The target is UPF0102 protein CW354_07245 from Parvularculaceae.

Target sequence: MTPGAETDRRRRAERGGRRAEFLASLTLMLKGFAILERRFKTPAGEIDLIAKRGPLLVFAKVKARGTADQAVEAVTASARRRIERAAGLFLARRAHLAECVMRYDILAVSGLRVRHKPDAWREGE

Starting antibody Fv, numbered sequentially along each chain: VH: EVKLVESGGGLVQPGGSLKLSCATSGFTFSNALFYWVRQNSEKRLEWVAFINPDGKPTFYADIVKGRFTISRDNAKNTLYLQMSRLKSEDTAMYYCTRLESIMVTPNEVQVISSDWGQGTLVTVSA VL: DIQMTQTTSSLSASLGDRVTISCRASQDIDGYLNWYQQKPDGTVKLLIFYASRLYSGVPSRFSGSGSGTDYSLTISNLEQEDIATYFCQQTDEFPPTFGGGTKLEIL

Structure prediction before any mutation:
Amino acid sequence: MTPGAETDRRRRAERGGRRAEFLASLTLMLKGFAILERRFKTPAGEIDLIAKRGPLLVFAKVKARGTADQAVEAVTASARRRIERAAGLFLARRAHLAECVMRYDILAVSGLRVRHKPDAWREGE
Amino acid sequence: EVKLVESGGGLVQPGGSLKLSCATSGFTFSNALFYWVRQNSEKRLEWVAFINPDGKPTFYADIVKGRFTISRDNAKNTLYLQMSRLKSEDTAMYYCTRLESIMVTPNEVQVISSDWGQGTLVTVSA
Amino acid sequence: DIQMTQTTSSLSASLGDRVTISCRASQDIDGYLNWYQQKPDGTVKLLIFYASRLYSGVPSRFSGSGSGTDYSLTISNLEQEDIATYFCQQTDEFPPTFGGGTKLEIL
Repeated sequence: MTPGAETDRRRRAERGGRRAEFLASLTLMLKGFAILERRFKTPAGEIDLIAKRGPLLVFAKVKARGTADQAVEAVTASARRRIERAAGLFLARRAHLAECVMRYDILAVSGLRVRHKPDAWREGE
Repeated sequence: EVKLVESGGGLVQPGGSLKLSCATSGFTFSNALFYWVRQNSEKRLEWVAFINPDGKPTFYADIVKGRFTISRDNAKNTLYLQMSRLKSEDTAMYYCTRLESIMVTPNEVQVISSDWGQGTLVTVSA
Repeated sequence: DIQMTQTTSSLSASLGDRVTISCRASQDIDGYLNWYQQKPDGTVKLLIFYASRLYSGVPSRFSGSGSGTDYSLTISNLEQEDIATYFCQQTDEFPPTFGGGTKLEIL
């Protein structure tokens, strides 16, 4: 693979991820969530979307895959641990959110459709 | 009543430029997503460009990338398509469409082209 | 890209007939399939989304069915106003591709 071909493939993947993130955020907003953060980065990991609806605080992984099942399977145990650690760092500076109920969700995006897997895993799973 | 009206089409020489407009009313423009879709002389429909509500993420079909620019003016409720370096294969009826996000099951959303304009004809000919 | 095939490009039928228009995807699209009606004047309207859901304001004589790769649009009790070209579209993957259309003419 030439350097130019690798760069082009990476650019296409990033454009797909931005489409996926946008459609995922619309889905959460349709369900009444306010989007607090997009692409929240920490030394421990990155969270694609952070959203809140009343006392419910959602940390969401967005997958741009061909099917919803493929997207769910692609979130490895190590990816889940990184998201959990980033969620801890997010909350460490936001005491007003300390009493929220936390939930980890997956949004699988392909084409012009989104499949939402609420409560996709629990901390430590 | 949702209304979309395209304008700005016409006859142009190869290599020329046109700017299409899509004037809208009957819905909250600033929250809406839009496509441009075109239909060629063989009646085939193809997606051209997509824009989200804040106008920043824009996406293009490969065949128009680098030549077309989709944009929006939320103050004027108007969608635009700037076309440059036009080719004969760009000859088509150009439609703007409003996209709607629909919850099709409790956990599934589909984005659909719920409203279409009447179209504006672009002809690229020497 | 997902290829959408409507093998029948033109179809003739009589008023009151029941007509079925077919659409096939090159891969499983999991029901993310829309149907559009284009009138002779060029006006385009959405009829069906999610394979079988009737869009608001569309007469109930229109229905959609199918799964996997094979989908169909059925028009019951055909009326004069149903003279149009019908396009399927998949929304399972980018780019959202259309079928080639089926032109319906009434004898």

All structures and binding effects here are computed predictions, not measurements.

Problem: The candidate combines heavy-chain N52K, S101L and N107G. In CDR-H2, N52 rests against target F22. In CDR-H3, S101 grazes target L26 and L30, while N107 hydrogen-bonds to target K31 and the H116 backbone and touches P118. Is the prediction favourable or unfavourable for binding?

Solution: Strongly unfavourable, so the starting design stays. No reliable pose emerges. Glycine removes the side chain at a well-connected position, but the three effects cannot be separated.

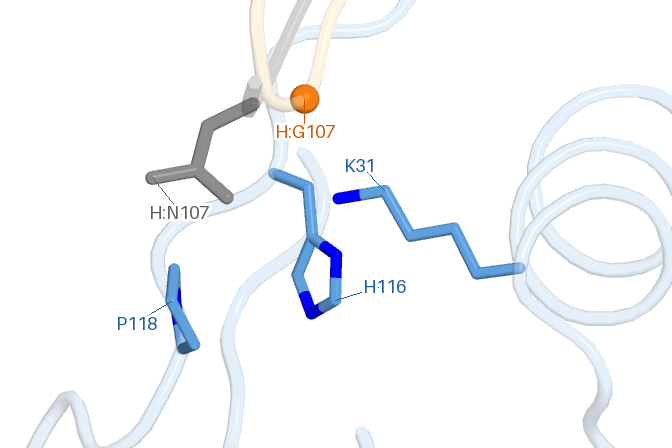
Heavy-chain N107G, with the old residue gray, the new one orange, and target K31, H116 and P118 blue. The close-ups each come from a single predicted structure, whose polar contacts are dashed; the description keeps to bonds found in a majority of the models.

Problem: Heavy-chain P53Q replaces a CDR-H2 proline lying against target F22. Is it predicted to help, hurt or be neutral?

Solution: It hurts badly, leaving the binding mode uncertain. Proline probably both shapes the loop and suits the aromatic ring better than polar glutamine.

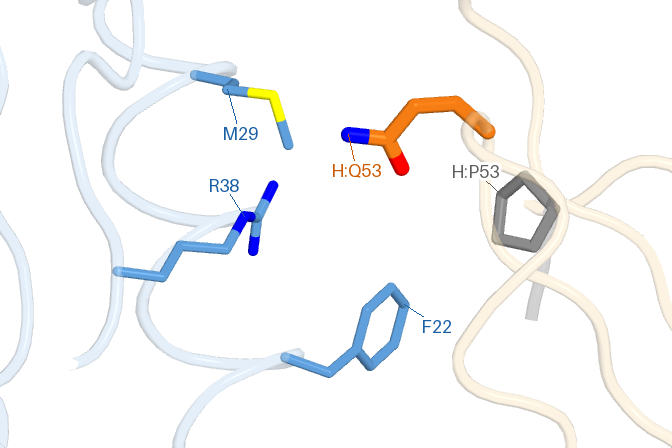
Heavy-chain P53Q with target F22, M29 and R38.

Problem: Heavy-chain V111, in CDR-H3, touches target L112 and shares a backbone hydrogen bond with it. Predicted verdict on V111L?

Solution: Very detrimental. The antibody cannot be placed reliably. Leucine is also hydrophobic, so its length or different branching may be the trouble.

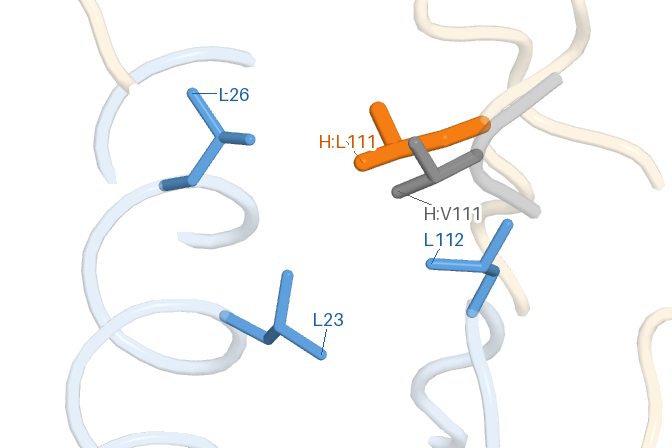
Heavy-chain V111L with target L23, L26 and L112.

Problem: Heavy-chain L33F and N52D accompany light-chain Y32E. L33 (CDR-H1) contacts target F22 and L26, N52 also meets F22, and Y32 (CDR-L1) lies against target R113. Is this candidate neutral for predicted binding?

Solution: No, it is highly detrimental, with no dependable pose. Extra bulk or charge beside target F22 could be responsible, as could losing the tyrosine ring.

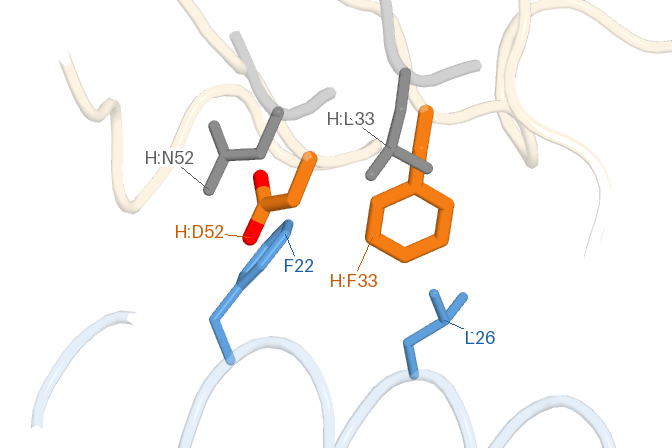
Heavy-chain L33F and N52D with target F22 and L26.

Problem: Light-chain T91, in CDR-L3, sits against target L112, their backbones hydrogen-bonded. Is T91D expected to be favourable or unfavourable?

Solution: Very unfavourable. The new contacts are uncertain, but burying a carboxylate against leucine is likely to be costly.

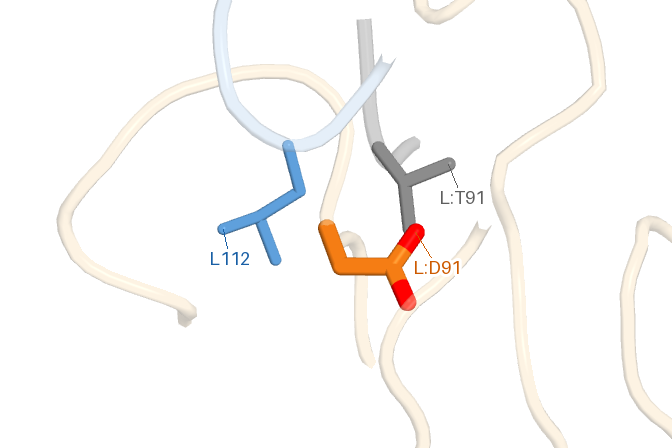
Light-chain T91D with target L112.

Problem: Heavy-chain V109, in CDR-H3, contacts target T27 and L30 and pairs backbones with target V114. Should V109N help, hurt or leave predicted binding alone?

Solution: It hurts greatly, and no convincing complex forms. Polar asparagine probably fits this partly hydrophobic spot poorly, and it favours extended backbones less than valine does.

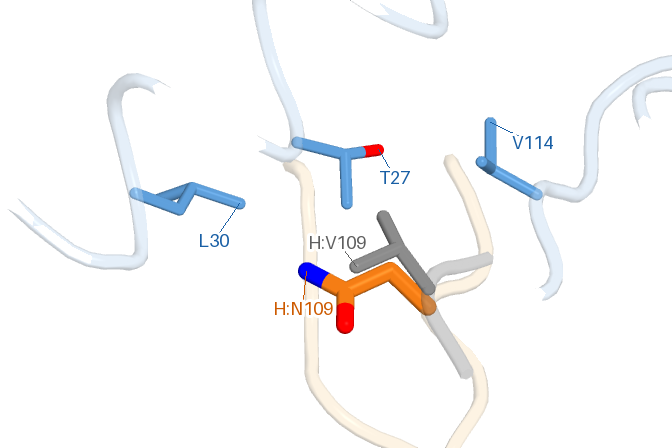
Heavy-chain V109N laid onto the earlier design's pose, with target T27, L30 and V114.

Problem: Heavy-chain N52S joins light-chain T91V and P96V. N52 touches target F22, while T91 and P96, both in CDR-L3, touch target L112. What is the computed verdict?

Solution: Beneficial. This becomes the best design so far, and all three substitutions carry forward. Each position keeps its contacts. Heavy-chain P57 now meets target F22 and light-chain Y32 hydrogen-bonds to target R115, while heavy-chain F59 leaves target R15. The valines may give L112 a better nonpolar seat, though no single substitution can take the credit.

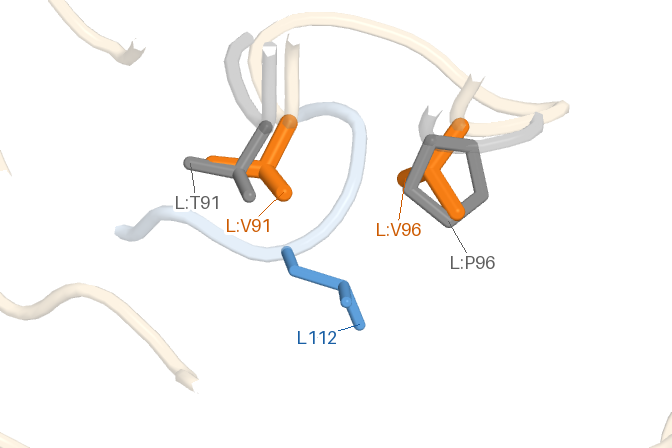
Light-chain T91V and P96V with target L112.

Problem: Heavy-chain N107F replaces the asparagine that hydrogen-bonds to target K31 and H116 and touches target P118. Is it neutral as far as predicted binding goes?

Solution: No, it is severely detrimental, and the pose is unreliable. A phenyl ring cannot reproduce the amide's hydrogen bonding and may be too large.

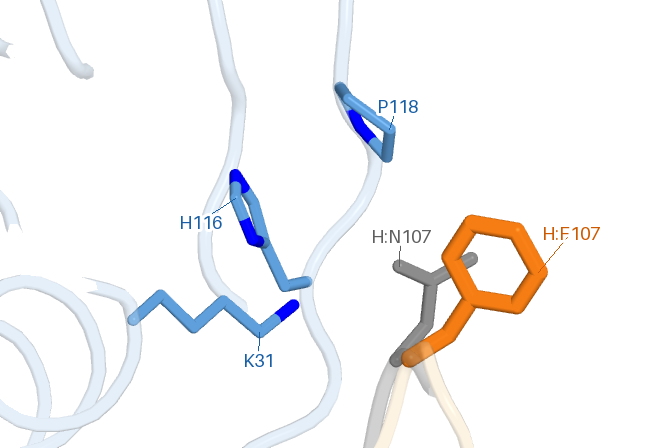
Heavy-chain N107F with target K31, H116 and P118.

Problem: This candidate combines heavy-chain P57E and N107F with light-chain Y32F. P57 (CDR-H2) touches target F22, N107 meets target K31, H116 and P118, and Y32 contacts target R113 and R115. Is the forecast favourable or unfavourable?

Solution: Strongly unfavourable, without a trustworthy pose. N107F alone causes a large predicted loss, so little can be learned about its companions.

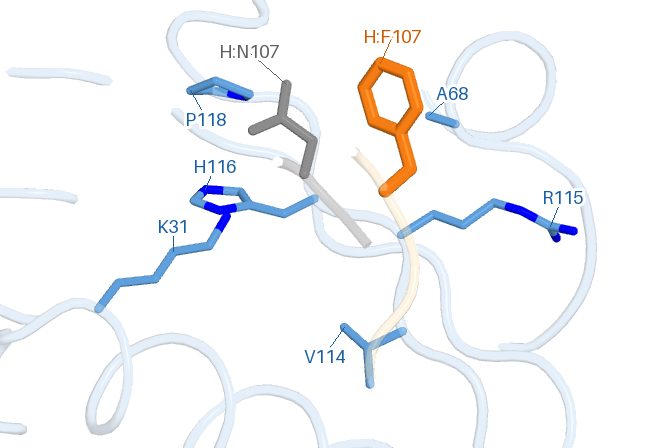
Heavy-chain N107F with target residues including K31, H116 and P118.

Problem: Heavy-chain S101 only brushes target L26 and L30. How does the prediction rate S101I: helps, hurts or neutral?

Solution: It hurts considerably, and the complex is no longer well defined. The serine's faint contacts do not explain this; perhaps CDR-H3 needs a small residue here to hold its shape.

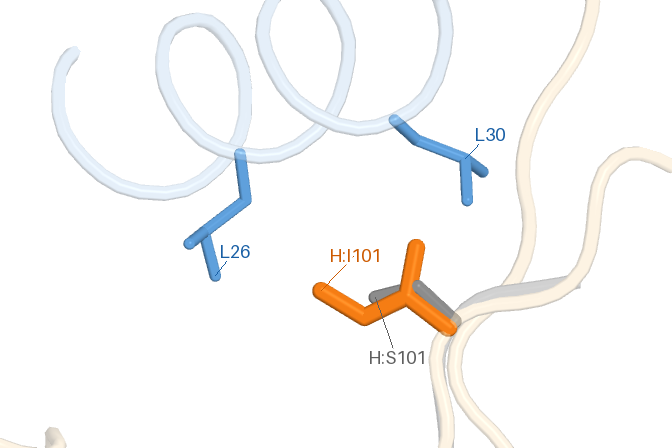
Heavy-chain S101I with target L26 and L30.

Problem: Heavy-chain V109I adds one carbon to the valine that meets target T27, L30 and V114. Predicted verdict?

Solution: Very detrimental, with no credible placement. Since both asparagine and isoleucine fare badly, the position seems to require valine's size and shape as well as its hydrophobicity.

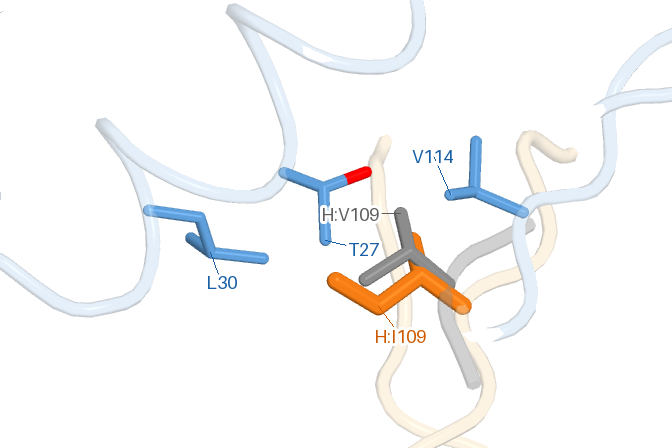
Heavy-chain V109I with target T27, L30 and V114.

Problem: Light-chain F94, in CDR-L3, lies against target R19, G111 and L112. Is F94D neutral for modelled binding?

Solution: No, it is beneficial, and it joins the best design so far. D94 trades the ring's contacts for a salt bridge with target R19, and light-chain V96 now reaches target G111. Two hydrogen bonds disappear: light-chain Y32 to target R115, and light-chain D92 to the G111 backbone. The new charge pair plausibly outweighs these losses.

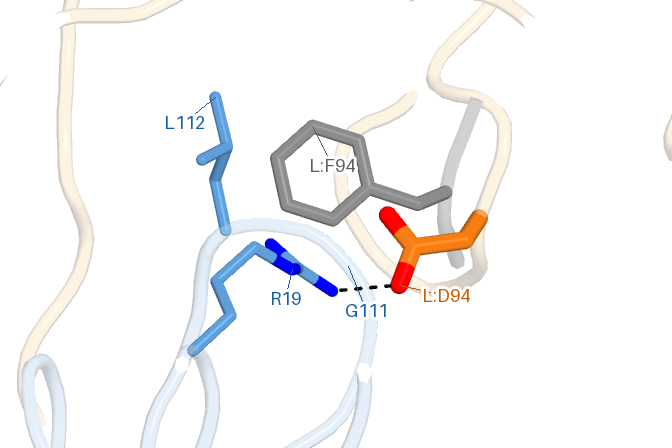
Light-chain F94D with target R19, G111 and L112.

Problem: Heavy-chain F50Y and P57R come with light-chain E93L. F50 and P57, in CDR-H2, both contact target F22, while E93, in CDR-L3, skims target S110 and G111. Favourable or unfavourable for predicted binding?

Solution: Unfavourable, so none is kept. Those contacts persist, but heavy-chain R57 lies near target R38. Repulsion may contribute, although this candidate does not isolate it.

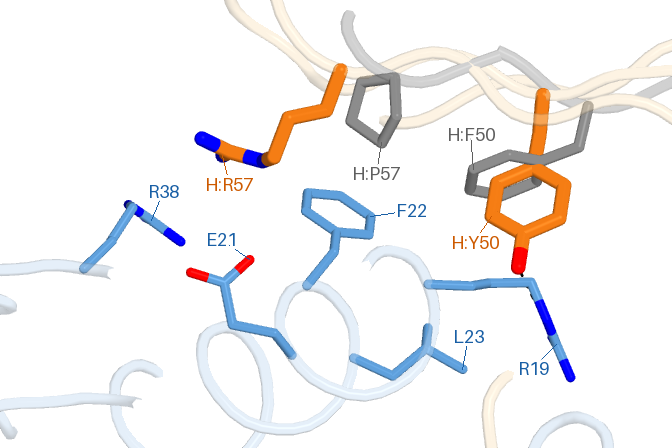
Heavy-chain P57R and F50Y with target residues including F22 and R38.

Problem: Light-chain Y32K replaces the tyrosine resting against target R113. Is it expected to help, hurt or be neutral?

Solution: It hurts badly. The lysine still touches R113, but its positive charge sits near both target R113 and R115, which probably repel it.

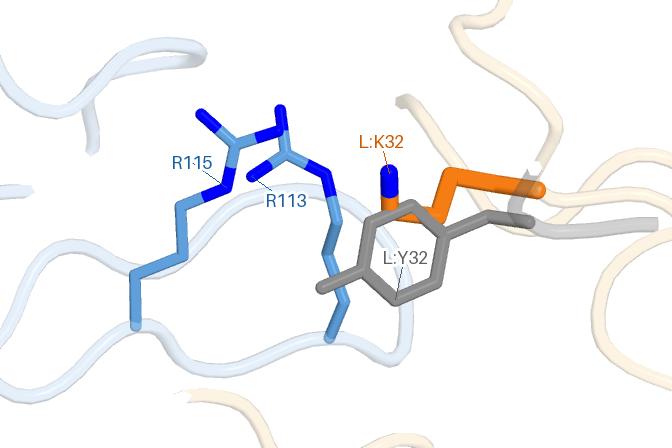
Light-chain Y32K with target R113 and R115.

The best design overall carries heavy-chain N52S and light-chain T91V, F94D and P96V. Its interface is modelled with confidence, and it is predicted to be a far better binder than the starting design.

Final sequence: VH: EVKLVESGGGLVQPGGSLKLSCATSGFTFSNALFYWVRQNSEKRLEWVAFISPDGKPTFYADIVKGRFTISRDNAKNTLYLQMSRLKSEDTAMYYCTRLESIMVTPNEVQVISSDWGQGTLVTVSA VL: DIQMTQTTSSLSASLGDRVTISCRASQDIDGYLNWYQQKPDGTVKLLIFYASRLYSGVPSRFSGSGSGTDYSLTISNLEQEDIATYFCQQVDEDPVTFGGGTKLEIL

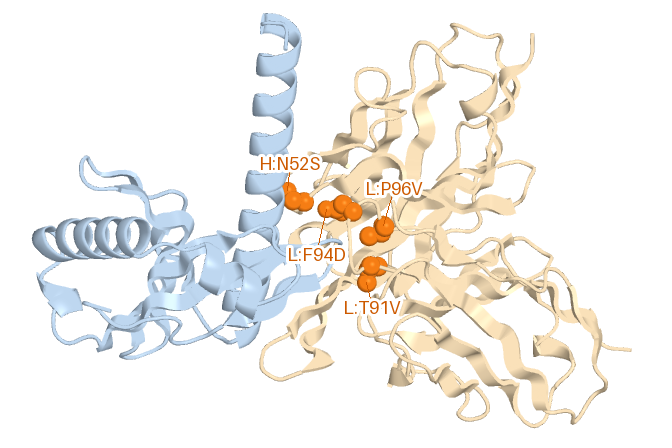
The final complex, with the target pale blue, the binder pale orange and the substituted side chains as orange spheres.

The predictions favour closely fitted, mostly nonpolar surfaces around two target residues. L112 is held by light-chain V91 and V96 with heavy-chain Y35 and V111. F22 is surrounded by heavy-chain L33, F50, P53, P57 and the small S52. Along the target's strand, they favour heavy-chain valines at 109 and 111 and asparagine at 107, all making backbone hydrogen bonds, with serine retained at 101. They also favour acidic partners for the target's arginines: light-chain D30 for R115, D92 for R113 and D94 for R19.

The predictions argue against enlarging heavy-chain 101, 107, 109 or 111, placing polar amides at heavy-chain 53 or 109, burying an acid at light-chain 91, and bringing positive charge near the target's arginines, most clearly at light-chain 32.